# Mutating a nanobody against a Sel1 repeat protein

The starting design is a 117-residue nanobody (VHH) that sets all three CDR loops against a mostly helical patch of a Sel1 repeat family protein from Gallionella sp.

Target sequence, possibly a single domain: MWTRLTSPLWAGMLVFGLAAEVALATPEEDVAKANQLFEEADFKESTRLYLQAADQNYLPAQVHLGEMLMGGTEYNEAFGWFLTAAFQGDAAGQFNVGQMYLNGFGVEASPSKAFYWIKKAAEQDYLDAVRLLAASYRPVTEKSVEGQIDKGKSVEAESQLKNALGIEHNQEQADFWAAKLPALEKEARRLLKKVRDANEKKRAEEAEKAKEAQSKLLCGLKC

Starting nanobody: QVQLVESGGGLVQAGGSLRLSCAASGIKGNLFFMAWYRQDPGKQRALVARITALGTTTYDDSVKGRFTISRDNAKNTVHLQMNSLKPEDTAVYYCNAYSVLEIDEYWGQGTQVTVSS

Here is the predicted structure of the unmutated complex.
Amino acid sequence: MWTRLTSPLWAGMLVFGLAAEVALATPEEDVAKANQLFEEADFKESTRLYLQAADQNYLPAQVHLGEMLMGGTEYNEAFGWFLTAAFQGDAAGQFNVGQMYLNGFGVEASPSKAFYWIKKAAEQDYLDAVRLLAASYRPVTEKSVEGQIDKGKSVEAESQLKNALGIEHNQEQADFWAAKLPALEKEARRLLKKVRDANEKKRAEEAEKAKEAQSKLLCGLKC
Amino acid sequence: QVQLVESGGGLVQAGGSLRLSCAASGIKGNLFFMAWYRQDPGKQRALVARITALGTTTYDDSVKGRFTISRDNAKNTVHLQMNSLKPEDTAVYYCNAYSVLEIDEYWGQGTQVTVSS
Repeated sequence: MWTRLTSPLWAGMLVFGLAAEVALATPEEDVAKANQLFEEADFKESTRLYLQAADQNYLPAQVHLGEMLMGGTEYNEAFGWFLTAAFQGDAAGQFNVGQMYLNGFGVEASPSKAFYWIKKAAEQDYLDAVRLLAASYRPVTEKSVEGQIDKGKSVEAESQLKNALGIEHNQEQADFWAAKLPALEKEARRLLKKVRDANEKKRAEEAEKAKEAQSKLLCGLKC
Repeated sequence: QVQLVESGGGLVQAGGSLRLSCAASGIKGNLFFMAWYRQDPGKQRALVARITALGTTTYDDSVKGRFTISRDNAKNTVHLQMNSLKPEDTAVYYCNAYSVLEIDEYWGQGTQVTVSS
């Protein structure tokens, strides 16, 4: 089966020649179809399309496949896909690799390696990474934990709990990363609202189509 | 070879309870989800409940609040606790599982649940 051994570059050159005469699915189109197939419970074909797109270095597919493997607790394989995306500069892949180093999922836990990858994601304004760095650099003080200080806790104990990345507290760095949060959080809320509005519109359109189909059925019975 | 073996089916009066169990053997790696489907006489199989390896659950609207799915990842088992059973719950119940790593879906042989009024 030499076609499976054909290099991506050679296959891409041949596909370009055929694509001028026959439209070929892009990795983005493959992922859209895979999402639909997953909702239809065609899990085998869905997974194959995600894998096909990921093998073509489509970053969203690599990250999604990593997330699926995480959901199945296949940590070694999930790490491989997130790392593949992370080395290509994908911020979500970088953050997930960092999280896996924090938790020891698929790799030996390492706060220093986690910091490396989370910092790379934060440098791309990945919101969760920026939040984590802002929190991790912030010194623990009696004021900063005032609502959390119970009898028997101390600033030193809380400082150790907040040092998951194993980095030294640094107010200048904490302020730098925290300063990014208002704009990033505003954009995240805007995008979430946009998704919710689109879903509401879709549900309304589906409800109207269902209402029209029912009216046509009833009309067919009486008309 | 992967096998899913259901147990716990049977006859029960309306309002009663049953607990279905399914054990998976021969698995390479882990199961992404385990699920219960049911097939009413003369109909296609329909999802009842699904649970991922991380514990995320999905229920058909007709069973929400009455049925609870759970799994034991170490034993590769899934359970369906069925409470407040109705005659409409009468069906063959099938265990189902999916492996992302193997890109493969598995089915049990089914177990009959009969709810008498």

Numbering is sequential along each chain and follows no antibody scheme. All structures and binding effects here are computed predictions, and experiments might show otherwise.

In the starting pose, binder residues F33, R50 and Y98 gather around target F43, while binder F32, A53 and L54 cover the target stretch from G71 to T73. Binder N30 hydrogen-bonds to target loop residues T73 and E74. In CDR3, V100 touches target L69, L101 lies against target E74 and E77, I103 rests on target K44 and T47, and D104 forms a salt bridge with that same lysine. Each mutant alters the running best, which at first is this nanobody.

1. Introduced into the running best, E105->D produces a predicted loss in binding to the target. This CDR3 glutamate only grazes target F43, yet with aspartate, which keeps the charge and is one carbon shorter, the binder cannot be placed reliably. So faint a contact does not explain the loss. E105 stays.

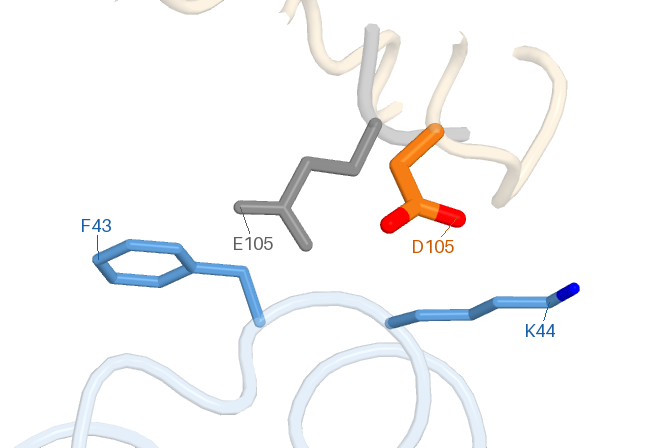
E105->D near target F43 and K44, with the old side chain in gray, the new one in orange and target residues in blue. Each close-up shows one of several predicted models, with close polar atoms joined by dashes; the text follows the consensus of the predictions, so the two can differ.

2. Carrying Y98->F, the binder is predicted to bind the target about as before. Removing the hydroxyl removes hydrogen bonds to target T47 and the backbone of target F43, and binder F32 also leaves target G72. The ring still lies against target F43 and K44, which suggests that packing is this position's main contribution. The mutation is not kept.

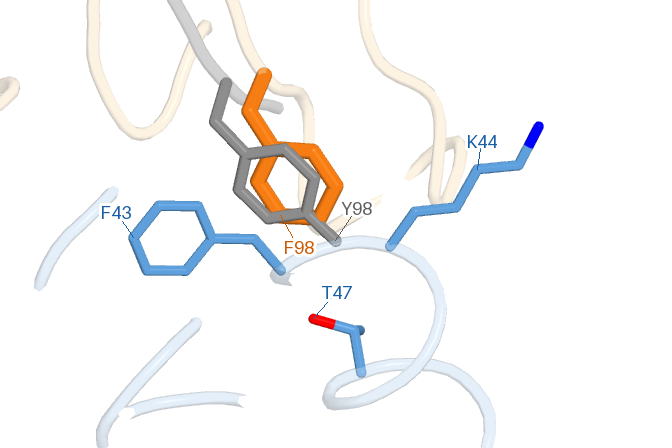
Y98->F beside target F43, K44 and T47.

3. Once T52->K is made, the binder is expected to grip the target far more tightly than the running best does. Neither residue makes a lasting target contact from this CDR2 position, and binder F32 loses its touch on target G72, so the contacts do not account for the gain. Lysine might act through its positive charge or the loop's shape. This mutant becomes the running best.

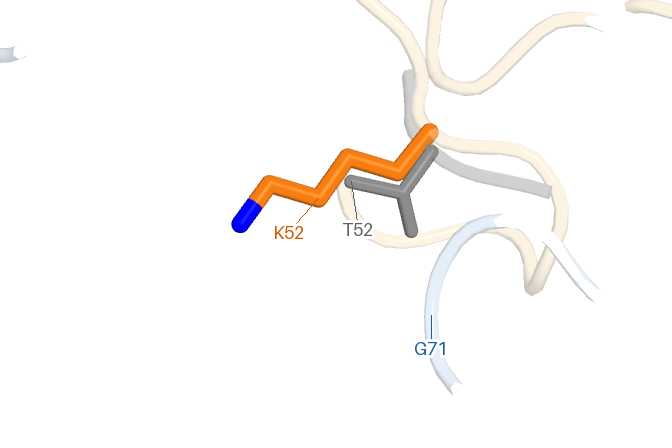
T52->K with target G71.

4. With L54->Q + Y98->L in place, predicted binding falls sharply. Binder L54 covers target G71 and T73, and binder Y98 lies against target F43 and K44, but the mutant has no dependable pose. A polar glutamine may cover its patch less well, or leucine may be a poor substitute for a flat ring. The effects cannot be separated, and both mutations are dropped.

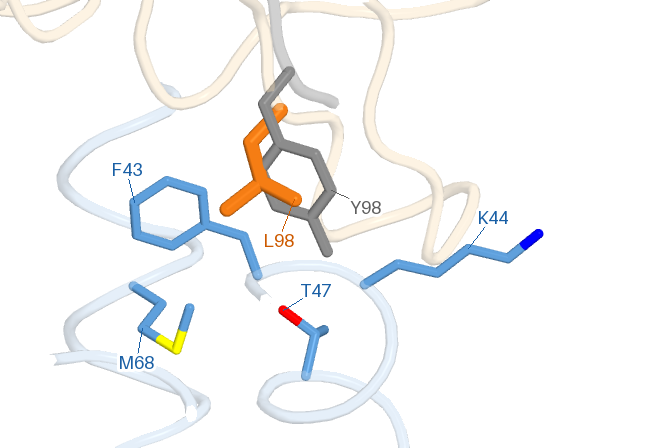
Y98->L among target F43, K44, T47 and M68.

5. When F32->L + E105->I is introduced into the running best, modelled binding is greatly weakened. In the running best, binder F32 nestles against target F38, M68 and G71, and binder E105 rests on target K44. The mutant's placement is uncertain. It gives up an aromatic ring on a nonpolar patch and a negative charge near a lysine, and either could be costly. Neither mutation is kept.

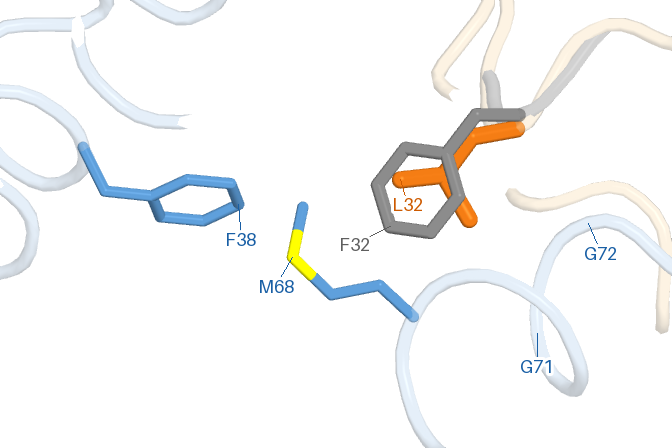
F32->L among target F38, M68, G71 and G72.

6. Introduced into the running best, R50->I + V100->T produces a large computed loss in binding. Beforehand, binder R50 leans on target F43 and binder V100 on target M68 and L69; afterward, no clear binding mode emerges. Isoleucine may lack arginine's reach, or threonine's hydroxyl may sit badly between hydrophobic side chains. The pair is discarded.

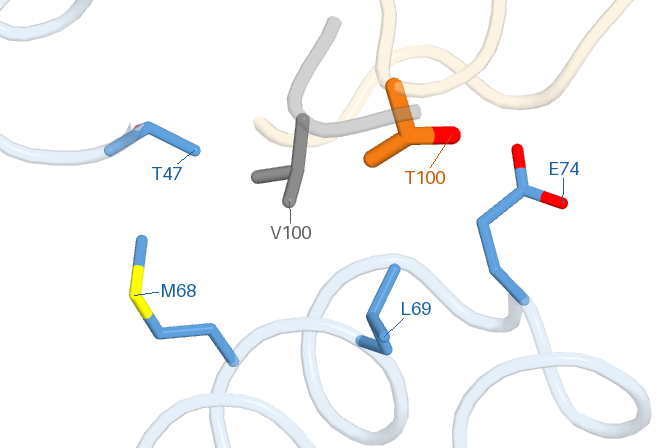
V100->T laid onto the earlier design's pose, with target T47, M68, L69 and E74.

7. Carrying N30->T, the binder is predicted to bind the target far less readily. Threonine keeps a hydrogen bond to target T73 and the bond from its own backbone to target E74. It loses the bond to the T73 backbone and the packing against E74. Asparagine's longer amide side chain probably reaches parts of this loop that a short, branched one cannot. N30 stays.

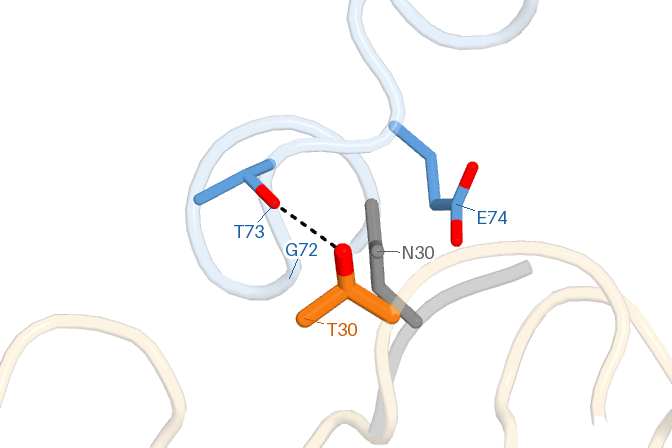
N30->T beside target G72, T73 and E74.

8. Once F32->Y + Y98->F is made, the binder is expected to grip the target more tightly than the running best does. Binder Y32 retains target M68 and G71 but loses F38. Binder F98 stays against target F43 and K44 without tyrosine's hydrogen bonds. No new contact explains the gain. Mutant 2 hints that position 32 is responsible, but F32->Y is not tested alone. Both mutations join K52 in the running best.

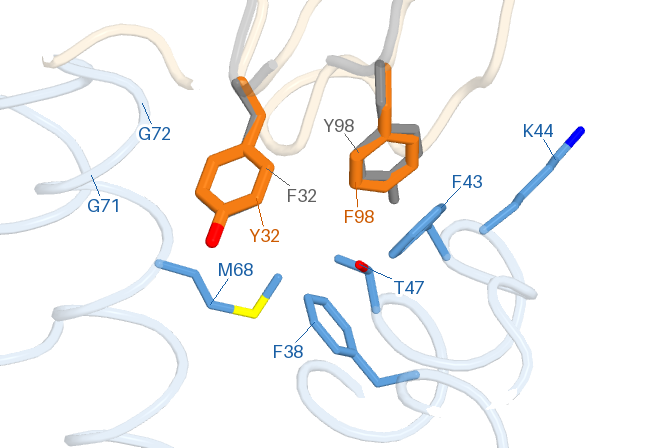
F32->Y + Y98->F with target F38, F43, K44, T47, M68, G71 and G72.

9. With N30->T in place on this new background, predicted binding falls. As in mutant 7, threonine forfeits the hydrogen bond to the backbone of target T73 and the packing on target E74. Seeing the same losses in two backgrounds strengthens the inference that these contacts matter. The running best is unchanged.

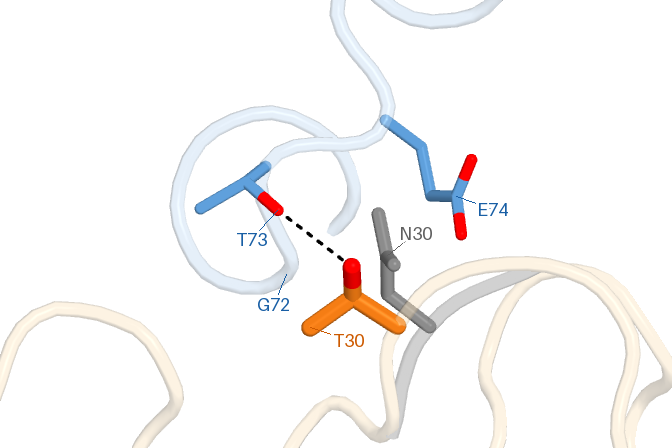
N30->T with target G72, T73 and E74.

10. When N30->L + R50->T is introduced into the running best, modelled binding is greatly weakened. The complex no longer settles into a trustworthy arrangement. Leucine is close to asparagine in size, but its side chain cannot hydrogen-bond to target T73, while threonine may be too short to replace arginine against target F43. Either mutation or both could be responsible, and neither is kept.

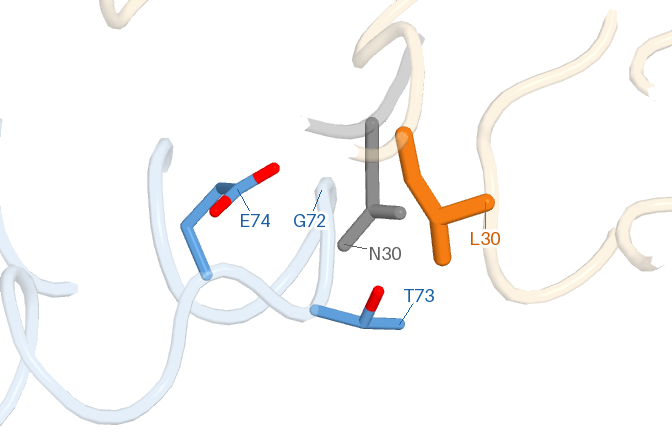
N30->L beside target G72, T73 and E74.

11. Introduced into the running best, I103->Y produces a large predicted loss in binding. Isoleucine fits against K44, T47 and R48 on one face of a target helix, whereas the tyrosine mutant cannot be positioned with confidence. A plausible reading is that this surface suits a compact aliphatic group and has little room for a long, rigid ring. I103 stays.

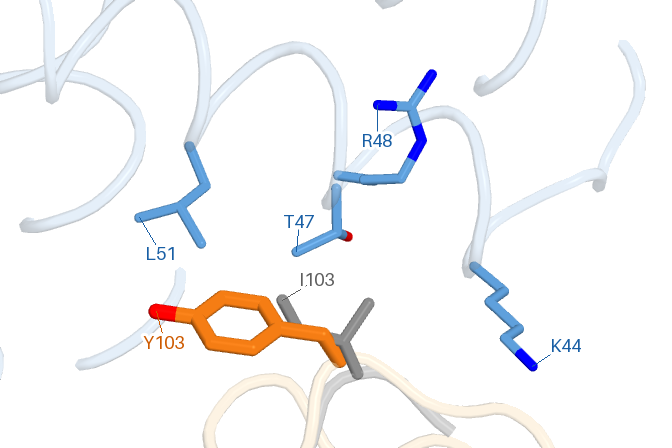
I103->Y against target K44, T47, R48 and L51.

12. Carrying D104->E, the binder is expected to bind the target much as before. Both acids form the salt bridge with target K44, whose flexible side chain can presumably accommodate the extra carbon. The running best keeps D104.

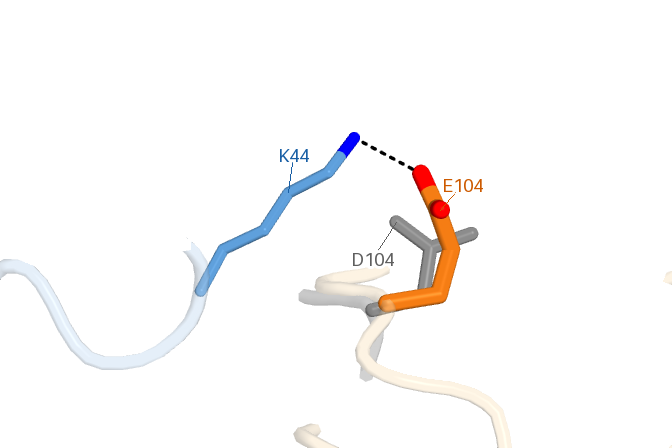
D104->E beside target K44.

13. Once F33->Y is made, the binder is predicted to grip the target more tightly than the running best does. The ring remains on target F43, and binder Y32 and K52 now touch that residue too. The added hydroxyl shows no hydrogen bond to the target, so the benefit probably comes from CDR1 and CDR2 closing more fully around F43. This mutant becomes the running best.

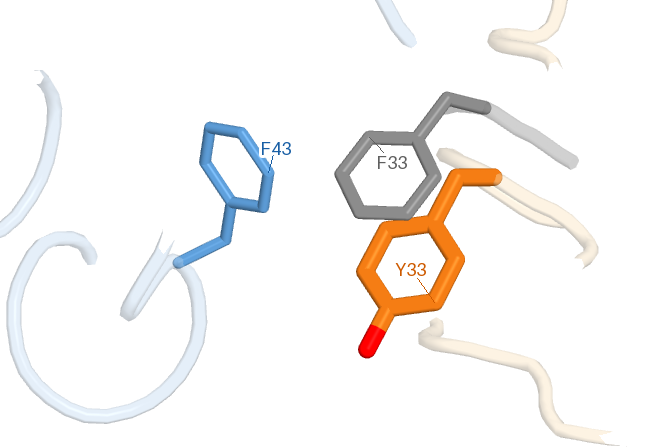
F33->Y beside target F43.

14. With Y33->L in place, computed binding falls. Leucine still touches target F43, but binder K52 no longer does. A hydrophobic contact alone thus seems insufficient: tyrosine's broad ring may match the target's phenyl group better and help to position the neighbouring lysine. Y33 stays.

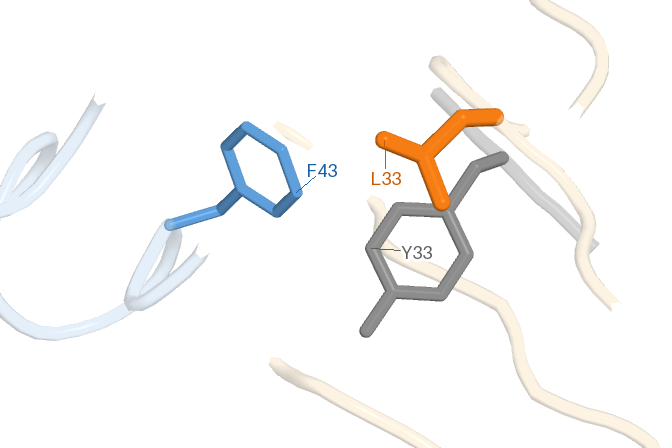
Y33->L beside target F43.

15. When K28->T is introduced into the running best, predicted binding is left essentially unchanged. Neither residue holds a persistent contact with the target, so this CDR1 position probably lies outside the interface. The mutation is not carried forward.

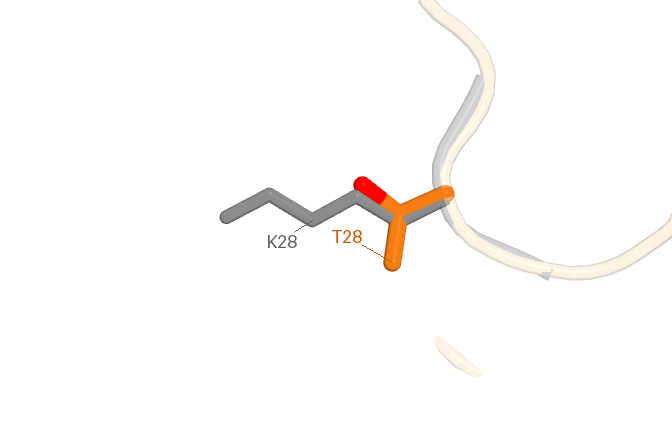
K28->T, with no target residue close enough to be drawn.

16. Introduced into the running best, V100->I produces little net change in modelled binding. Isoleucine preserves the hydrophobic contacts with target M68 and L69 and also reaches target T47. The site appears to have room for another carbon, but an added contact need not bring a benefit. V100 stays.

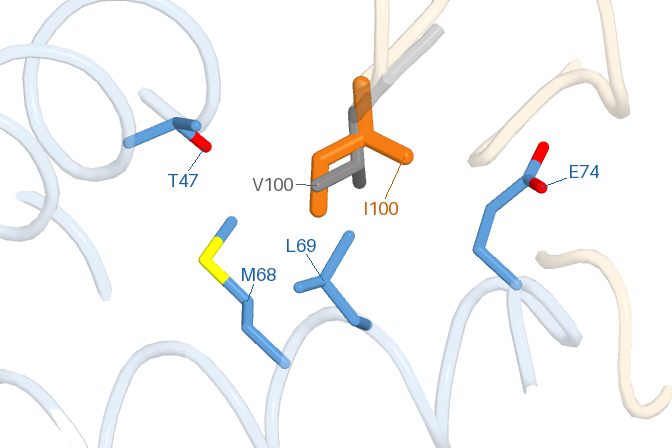
V100->I among target T47, M68, L69 and E74.

17. Carrying F98->Y, the binder is predicted to bind the target about as before. The hydrogen bonds to target T47 and the backbone of target F43 return, and the ring packs as it did. Those bonds may only repay the cost of taking the hydroxyl out of water. This agrees with mutant 2 and points again, indirectly, to Y32 in mutant 8. F98 stays.

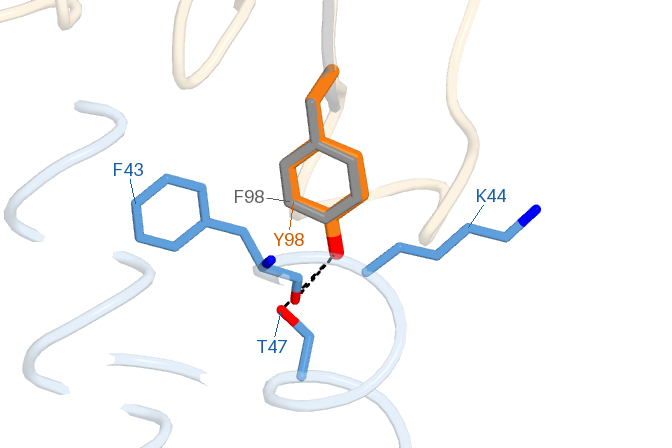
F98->Y beside target F43, K44 and T47.

The best design overall is mutant 13, which carries F32->Y + F33->Y + T52->K + Y98->F. It is predicted to bind far better than the starting nanobody, and its interface is modelled with confidence.

Final sequence: QVQLVESGGGLVQAGGSLRLSCAASGIKGNLYYMAWYRQDPGKQRALVARIKALGTTTYDDSVKGRFTISRDNAKNTVHLQMNSLKPEDTAVYYCNAFSVLEIDEYWGQGTQVTVSS

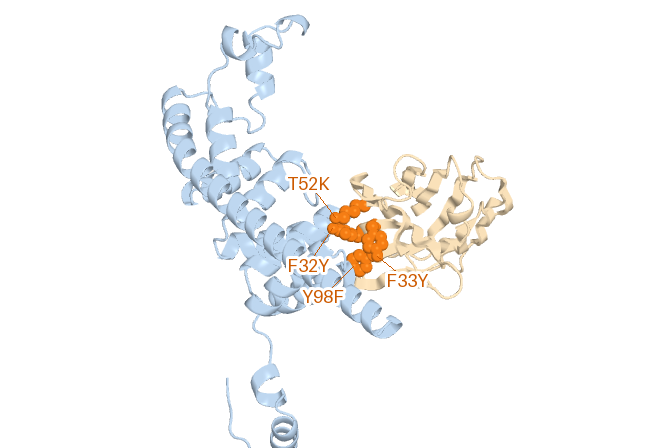
The whole final complex, with the target in pale blue, the binder in pale orange and the side chains that differ from the start as orange spheres.

The predictions favor a binder that surrounds target F43, using tyrosines at 32 and 33, either phenylalanine or tyrosine at 98, and the long side chains of R50 and K52. Lysine at 52 brings a large predicted gain even before it touches F43, for reasons that remain unclear. At the target's T73 and E74 loop, the predictions favor asparagine at binder position 30. In CDR3, they favor valine or isoleucine at 100 against target M68 and L69, isoleucine at 103 against the target helix, and either acid at 104 opposite target K44.

The binder changes to avoid are threonine at 30, leucine at 33, tyrosine at 103 and aspartate at 105. Removing the rings at 32 or 98, shortening R50, or making 54 or 100 polar also looks risky, although those changes are tested only in pairs.